# Designing a minibinder for an RRM domain-containing protein

The target is an RRM domain-containing protein from Bilateria.

Target sequence: MDKFLKRIKNNIQRKPFFQGIDDHIPEEAGGFVDSSVMPMNSPTRSSPHSQNSESVERFSRKVFVGGLPPDIDEDEITSSFRRFGPLVVDWPHKAESKSYFPPKGYAFLLFQDESSVQQLIEACITDEDKLYLCVSSPTIKDKPVQIRPWRLSDADFVLNASMPLDPRKTVFVGGVPRPLKAFELAMIMDRLYGGVCYAGIDTDPELKYPKGAGRVAFANQQSYIAAISARFVQLQHGDIDKRVEVKPYVLDDQMCDECQGQLCGGKFAPFFCANVTCLQYYCEQCWATIHSKTGREYHKPLVKEGADRPRAVPFRWC

Starting binder sequence: MNQIFILSPENADYAENVLDEMEKMSRKQIREFLRRLIRMVRKNIKDQDSYDLLQFLEALLKAFQ

Predicted starting complex, target first:
């Protein structure tokens, strides 16, 4: 049996995937979950306190489900989770691919109410800090699937609360795996470069769910320069092992460090210079003046990439 | 049995997931599983990629008859 199936697997050839329209975006379409983990222990459960008449959201209404039976369709997924409340089922490229089954064995549950996510979590079996629930398809009964909610507080981590954040010492991290928490990003980057004072996971504004990117603020120039000079970092934590890009994080709401707005009518500075001799924001006029000097002509003006504004950090910038 | 199957990237990923699940099944369970997949794909044939997937699944079922 196993040799036969492995031979067939080796006989599958992939058509060229010409249409990588999202190749320039952090890997949102890539599968980040291996789904074959079986629960090994008896259920562990904690009952949340529910006397609160005004609920503060603790979780995204979007929940990851991995390890789905290959023959489960959208309606059967919906039926398996409907008891927790109204939901919509989605997966990457669902509308485009017209597949009736989740092709990578995972899906997202978009619940109408956050309380449904809390009820789902309560129904799960906990095993090694992972949540599982059994689902069935017509041909596969009681298959454990991994449930991965996103806790909203996991989007930010402050390692050194006594230090204000410096936008001139902040990096962008692209291609961040969706399960990675800000705490984990902070610990990895601090172990590698030291001086981390903040890490954040970028999330979408409606569902507050991870977008596959992050930010890390350093307390000192040496750590910042080391990180951007490396450009790529291996993120290793638990089941995560992925190479990600690190580059200067550029904001569009900073005043020019040279003129403080005096030479540009109080407008924000469009340019950031990440060279160690500068590490400053410049308006157009000050950029030209400073970077006409000997030794600075080759510095590259960095601008904010994209139109989207990242969510506010929990601290003020310094 | 030595046939090469040329599938879209999405359908190749799906086919590998199908094969991984089959490792856990009896031959009877495999036949029921593949028949369900074939019914759904056949009902919704719309392009060369869905036809290629159907051909893969039908060849696979034939090996377990």

Every structure and binding outcome here comes from computation, and none from experiment.

## The binder's first and second helices

Problem: Trial 1 changes the starting binder from E to D at position 10 and A to E at position 15 in helix 1, and from I to F at position 30 and E to N at position 32 in helix 2. What happens?

Solution: Predicted binding is greatly reduced, and the model cannot place the variant reliably. Originally, binder E10 hydrogen-bonds to target S97 and S99, and binder I30 rests against target M1; the other edited residues only graze the target. A shorter aspartate may miss the serines, but no edit is isolated.

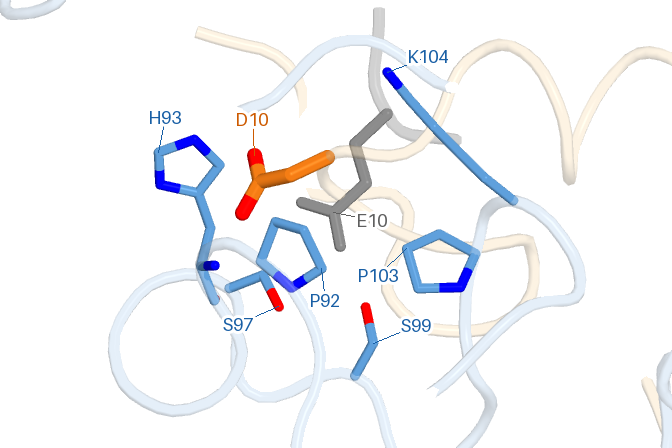
E to D at position 10, overlaid on the earlier pose, with the old side chain gray, the new one orange and target residues including S97, S99 and P103 blue. Dashes in these pictures mark polar contacts in a single prediction; the text goes by what most predictions agree on, which may be fewer bonds.

Problem: Trial 2 makes L to F at position 37 in helix 2 and D to S at position 49 in helix 3. How does it compare with the start?

Solution: It is much less likely to bind, by the model, and no dependable complex emerges. In the start, binder L37 lies against target D71 and F101, while binder D49 forms a salt bridge with target K15. Phenylalanine may crowd its site, and serine cannot supply the lost charge.

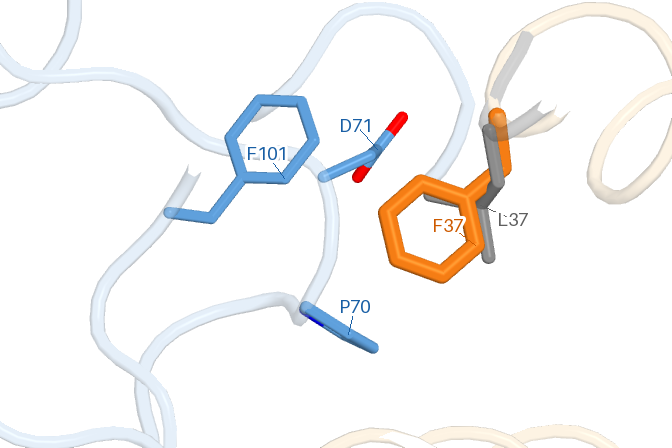
L to F at position 37, beside target P70, D71 and F101.

Problem: What follows from trial 3, with P to Q at position 9 in helix 1 and L to I at position 37 in helix 2?

Solution: The pair is predicted to stabilize the complex, and both edits enter the best design so far. Binder Q9 keeps proline's contacts with target R14 and F17, and adds hydrogen bonding to R14 and the K15 backbone, which plausibly explains the gain. Binder I37 stays against target D71 but leaves F101, and binder Q3 loses its backbone hydrogen bond to target N11. Neither edit is tested alone.

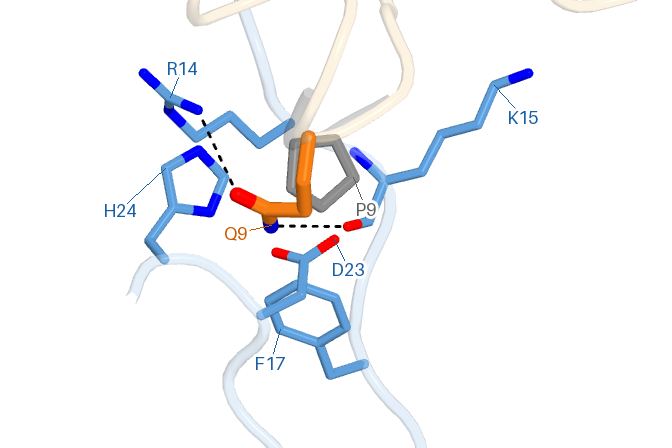
P to Q at position 9, near target R14, K15 and F17.

Problem: Trial 4 lengthens neighbouring side chains in helix 1, with D to E at position 13 and Y to W at position 14. What is the effect?

Solution: The variant is expected to be a much weaker binder. Binder E13 still touches target K104 but lacks the salt bridge that D13 makes with target R14. Binder W14 retains a hydrogen bond to the target P70 backbone but no longer packs against that residue, and binder Q9 loses its backbone bond to target R14. Size appears to matter here even when chemistry is conserved.

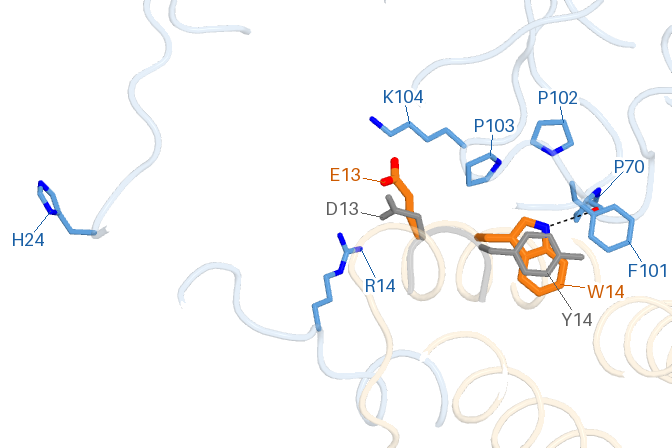
D to E at position 13 and Y to W at position 14, among target R14, P70, F101, P103 and K104.

Problem: How does trial 5 fare, with Y to K at position 14 in helix 1 and I to A at position 37 in helix 2?

Solution: These edits are computed to be highly unfavorable, leaving the binder's placement uncertain. In the best design so far, binder Y14 lies against target P70, F101 and P103, and binder I37 meets target D71. Trading a ring for a charged chain while shrinking the isoleucine probably leaves this largely nonpolar patch poorly covered.

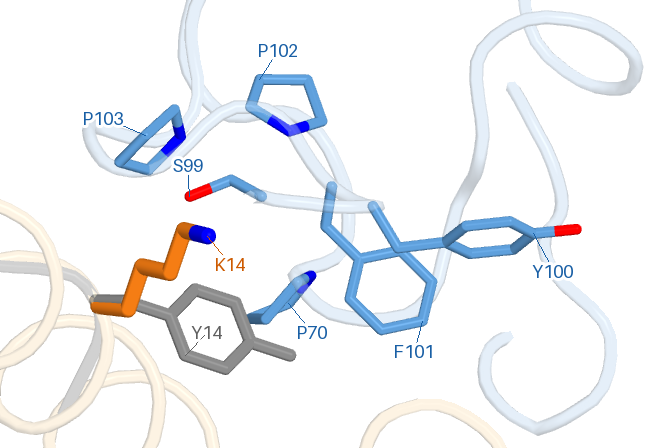
Y to K at position 14, overlaid on the earlier pose near target P70, F101 and P103.

Problem: Trial 6 makes I to L at position 30 and F to H at position 33, both in helix 2. Which way does the prediction move?

Solution: Predicted binding is reduced. Binder L30 touches target M1, just as isoleucine does. Binder H33 keeps phenylalanine's contacts with target P70, D71 and I140, and replaces packing against T139 with a hydrogen bond. That bond may not repay the cost of burying a more polar ring, although the leucine could also contribute.

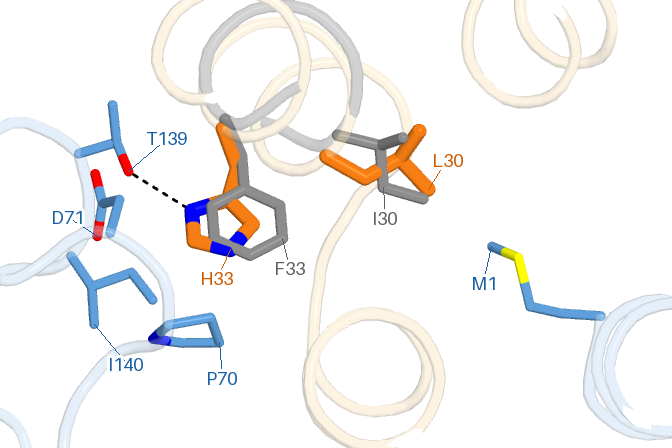
I to L at position 30 and F to H at position 33, with target M1, P70, D71, T139 and I140.

## The binder's N-terminal loop and the start of helix 1

Problem: Trial 7 makes Q to N at position 3 in the N-terminal loop and N to S at position 11 in helix 1. What results?

Solution: Predicted binding is essentially unchanged, and the edits are not kept. Both original residues sit at the fringe of the interface. Binder N3 gains a backbone hydrogen bond to target N11, and binder E10 gains a bond to the target S99 backbone, while binder S11 makes no lasting contact. Extra hydrogen bonds need not improve a prediction.

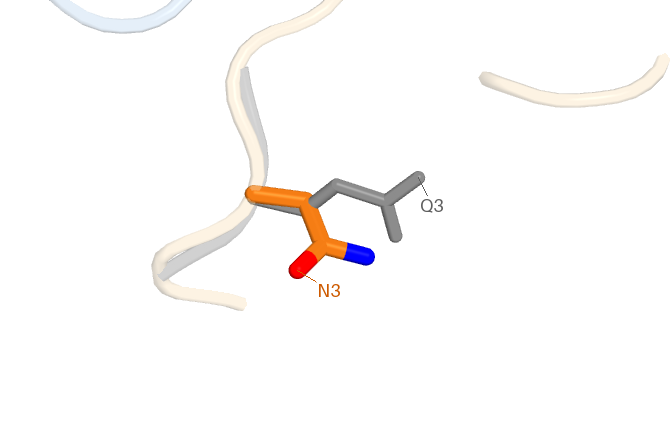
Q to N at position 3, with no target residue near enough to draw.

Problem: Trial 8 combines E to N at position 10, N to R at position 11 and A to E at position 12 in helix 1 with I to A at position 30 in helix 2. What is expected?

Solution: The combination is predicted to destabilize the complex severely, and its geometry is unresolved. Beforehand, binder E10 bonds to target S97 and S99, binder A12 fits against target R14, and binder I30 touches target M1. Glutamate might attract R14 yet lack room where alanine fits, but any of these edits could be responsible.

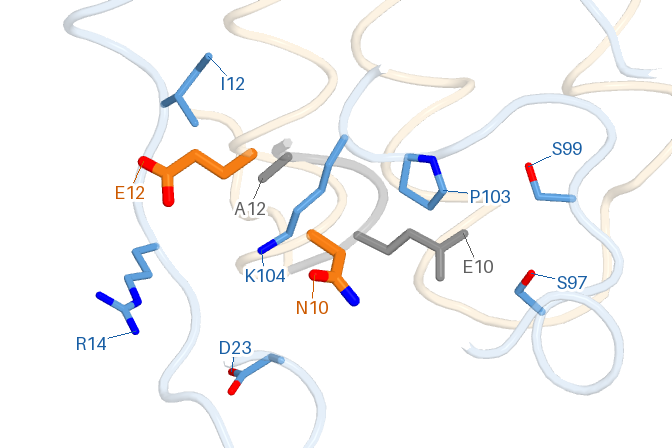
E to N at position 10 and A to E at position 12, near target R14, S97, S99 and P103.

Problem: What does trial 9 do, with Q to E at position 3 in the loop and E to L at position 10 in helix 1?

Solution: By the model, this variant is far less likely to bind. Binder L10 loses glutamate's contacts with target S97, S99 and P103 and merely brushes K15, while binder E3 has no steady partner. Binder F5 also loses its backbone pairing with target N11. New contacts elsewhere, including binder M40 with target D73, suggest that the whole binder shifts.

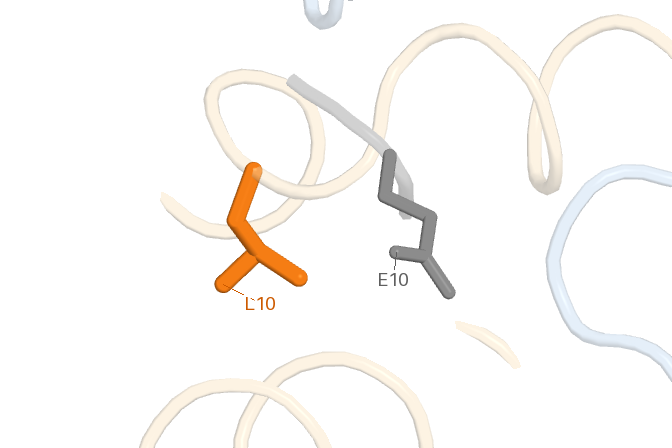
E to L at position 10, with the old binder overlaid on the new pose and no target residue within drawing distance.

Problem: Trial 10 makes Q to R at position 3 and I to M at position 4 in the loop, E to R at position 16 in helix 1, and M to H at position 40 in helix 2. How does it compare?

Solution: Predicted binding is sharply reduced. The loop contacts persist, but the salt bridge from binder E16 to target R14 gives way to neighbouring positive charges. Binder H40 also keeps target F101 while losing Y100. Repulsion is a likely cause, though it is not tested separately.

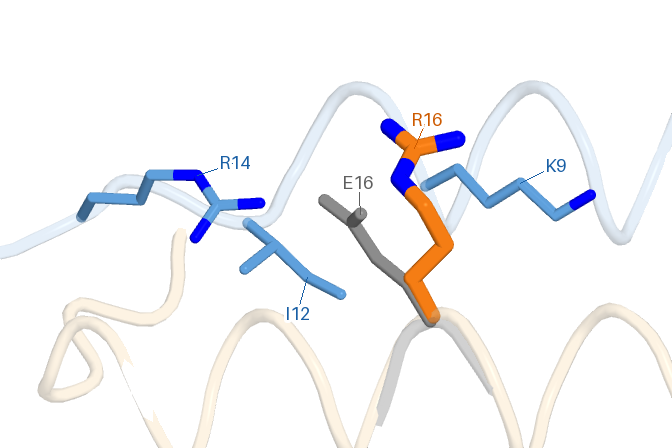
E to R at position 16, beside target K9, I12 and R14.

## Binder position 37 and the loops flanking helix 1

Problem: Trial 11 makes M to E at position 25, in the loop after helix 1, and I to V at position 37. What happens?

Solution: A much weaker binder is expected, with no trustworthy bound arrangement. In the best design so far, binder M25 contacts target I140 and binder I37 contacts target D71. A charged glutamate is probably a poor partner for nonpolar I140, and valine may leave a gap.

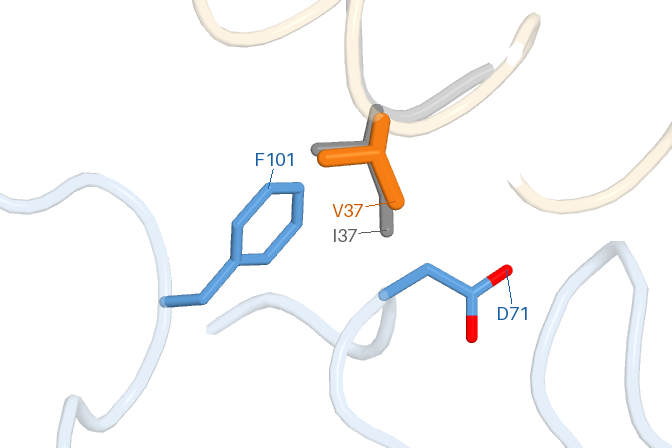
I to V at position 37, overlaid on the earlier pose beside target D71 and F101.

Problem: Trial 12 makes S to P at position 8 just before helix 1, Q to P at position 9 and N to G at position 17 within it, and I to L at position 37. What is the outcome?

Solution: The set is computed to be strongly unfavorable. Binder P9 keeps target F17 but loses glutamine's hydrogen bonds to R14 and K15. Binder G17 scarcely reaches target P70, which asparagine rests against, and binder D52 loses its salt bridge to target K15. Contacts at binder positions 8 and 37 are unchanged. Adjacent prolines and a flexible glycine may also disturb the helix.

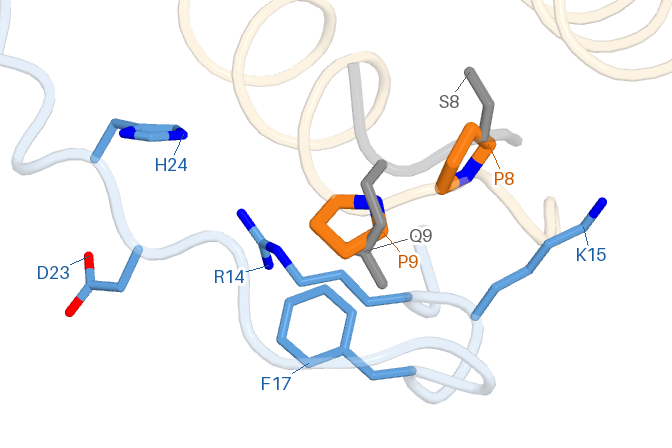
S to P at position 8 and Q to P at position 9, near target R14, K15 and F17.

## The binder's third helix and its neighbouring helices

Problem: Trial 13 makes F to M at position 33 and N to H at position 44 in helix 2, with Y to R at position 51 and A to E at position 63 in helix 3. How does it fare?

Solution: Predicted binding is improved, and all these edits join the best design so far. Binder M33 keeps target P70 and D71 but gives up T139 and I140, and binder I30 loses target M1. Like their predecessors, binder H44 touches target Y100, binder E63 touches target F4, and binder R51 has no steady contact. These contacts do not explain the gain.

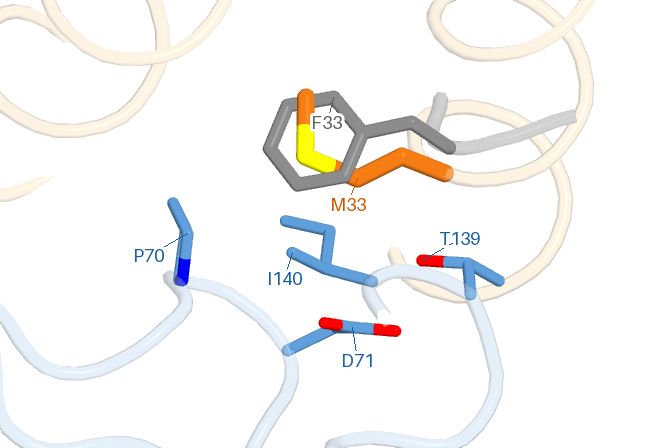
F to M at position 33, with target P70, D71, T139 and I140.

Problem: What comes of trial 14, with V to I at position 18 in helix 1 and F to L at position 64 in helix 3?

Solution: The edits are computed to be roughly neutral and are not carried forward. Binder I18, like valine, only grazes target P70. Binder L64 loses target M1 but keeps F4, while binder L60 gains contact with target F4 and I8, perhaps compensating.

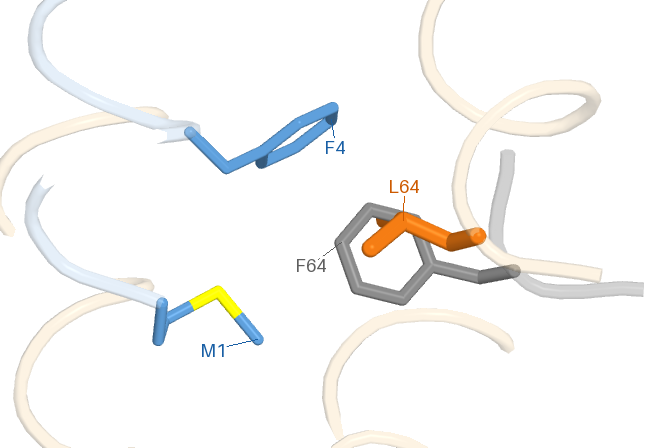
F to L at position 64, beside target M1 and F4.

Problem: Trial 15 makes V to W at position 18 and L to Q at position 19, both in helix 1. What does the model predict?

Solution: The pair is predicted to destabilize the complex greatly, and no reliable structure of it results. Before the edits, binder L19 lies against target I8 and K9, while binder V18 hardly meets target P70. Glutamine may spoil nonpolar packing, or the bulky tryptophan may not fit.

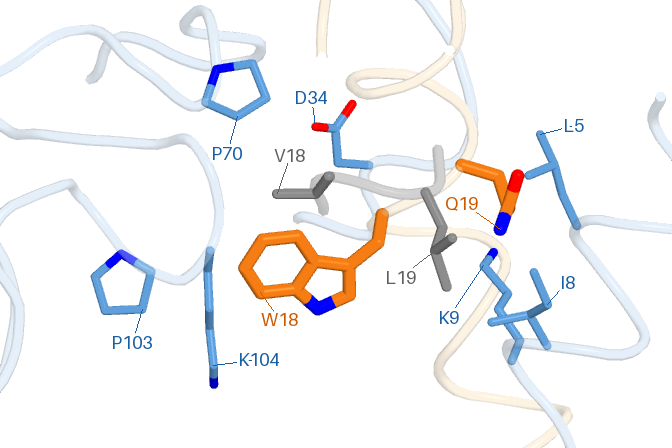
V to W at position 18 and L to Q at position 19, overlaid on the earlier pose near target L5, I8, K9 and P70.

## The whole interface

The best design overall comes from trial 13 and also carries the edits of trial 3. It is expected to be a much stronger binder than the start, and its interface is modelled with confidence.

Final binder sequence: MNQIFILSQENADYAENVLDEMEKMSRKQIREMLRRIIRMVRKHIKDQDSRDLLQFLEALLKEFQ

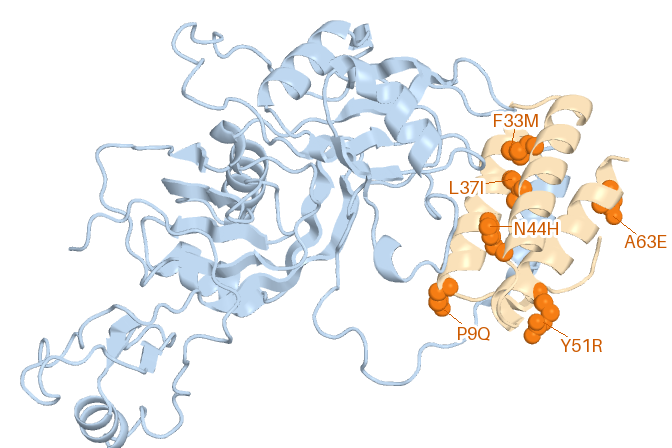
The final complex, with the target pale blue, the binder pale orange and side chains that differ from the start as orange spheres.

The predictions favor a binder whose short strand, at F5 and L7, pairs with the backbone of target N11, Q13 and K15. Around target R14 they favor a hydrogen-bonding glutamine at binder position 9, a small residue at 12, aspartate at 13 and glutamate at 16. Binder D49 and D52 offer negative charge to target K15, while binder R36, never edited, offers positive charge to target D71 and E76.

For packing, the predictions favor tyrosine at binder position 14 and nonpolar M33, I37 and M40 across the target patch of P70, D71, F101 and P103. Binder L19, F56 and F64 cover the target's N-terminal region, and binder M25 covers target I140.

The predictions disfavor positive charge beside target R14, polar replacements at these packing sites, and a much larger or smaller residue at binder position 37. Every variant replacing binder E10 also fares far worse, although its serine hydrogen bonds are absent from the final model. Because all trials combine edits, each preference at a single position remains an inference.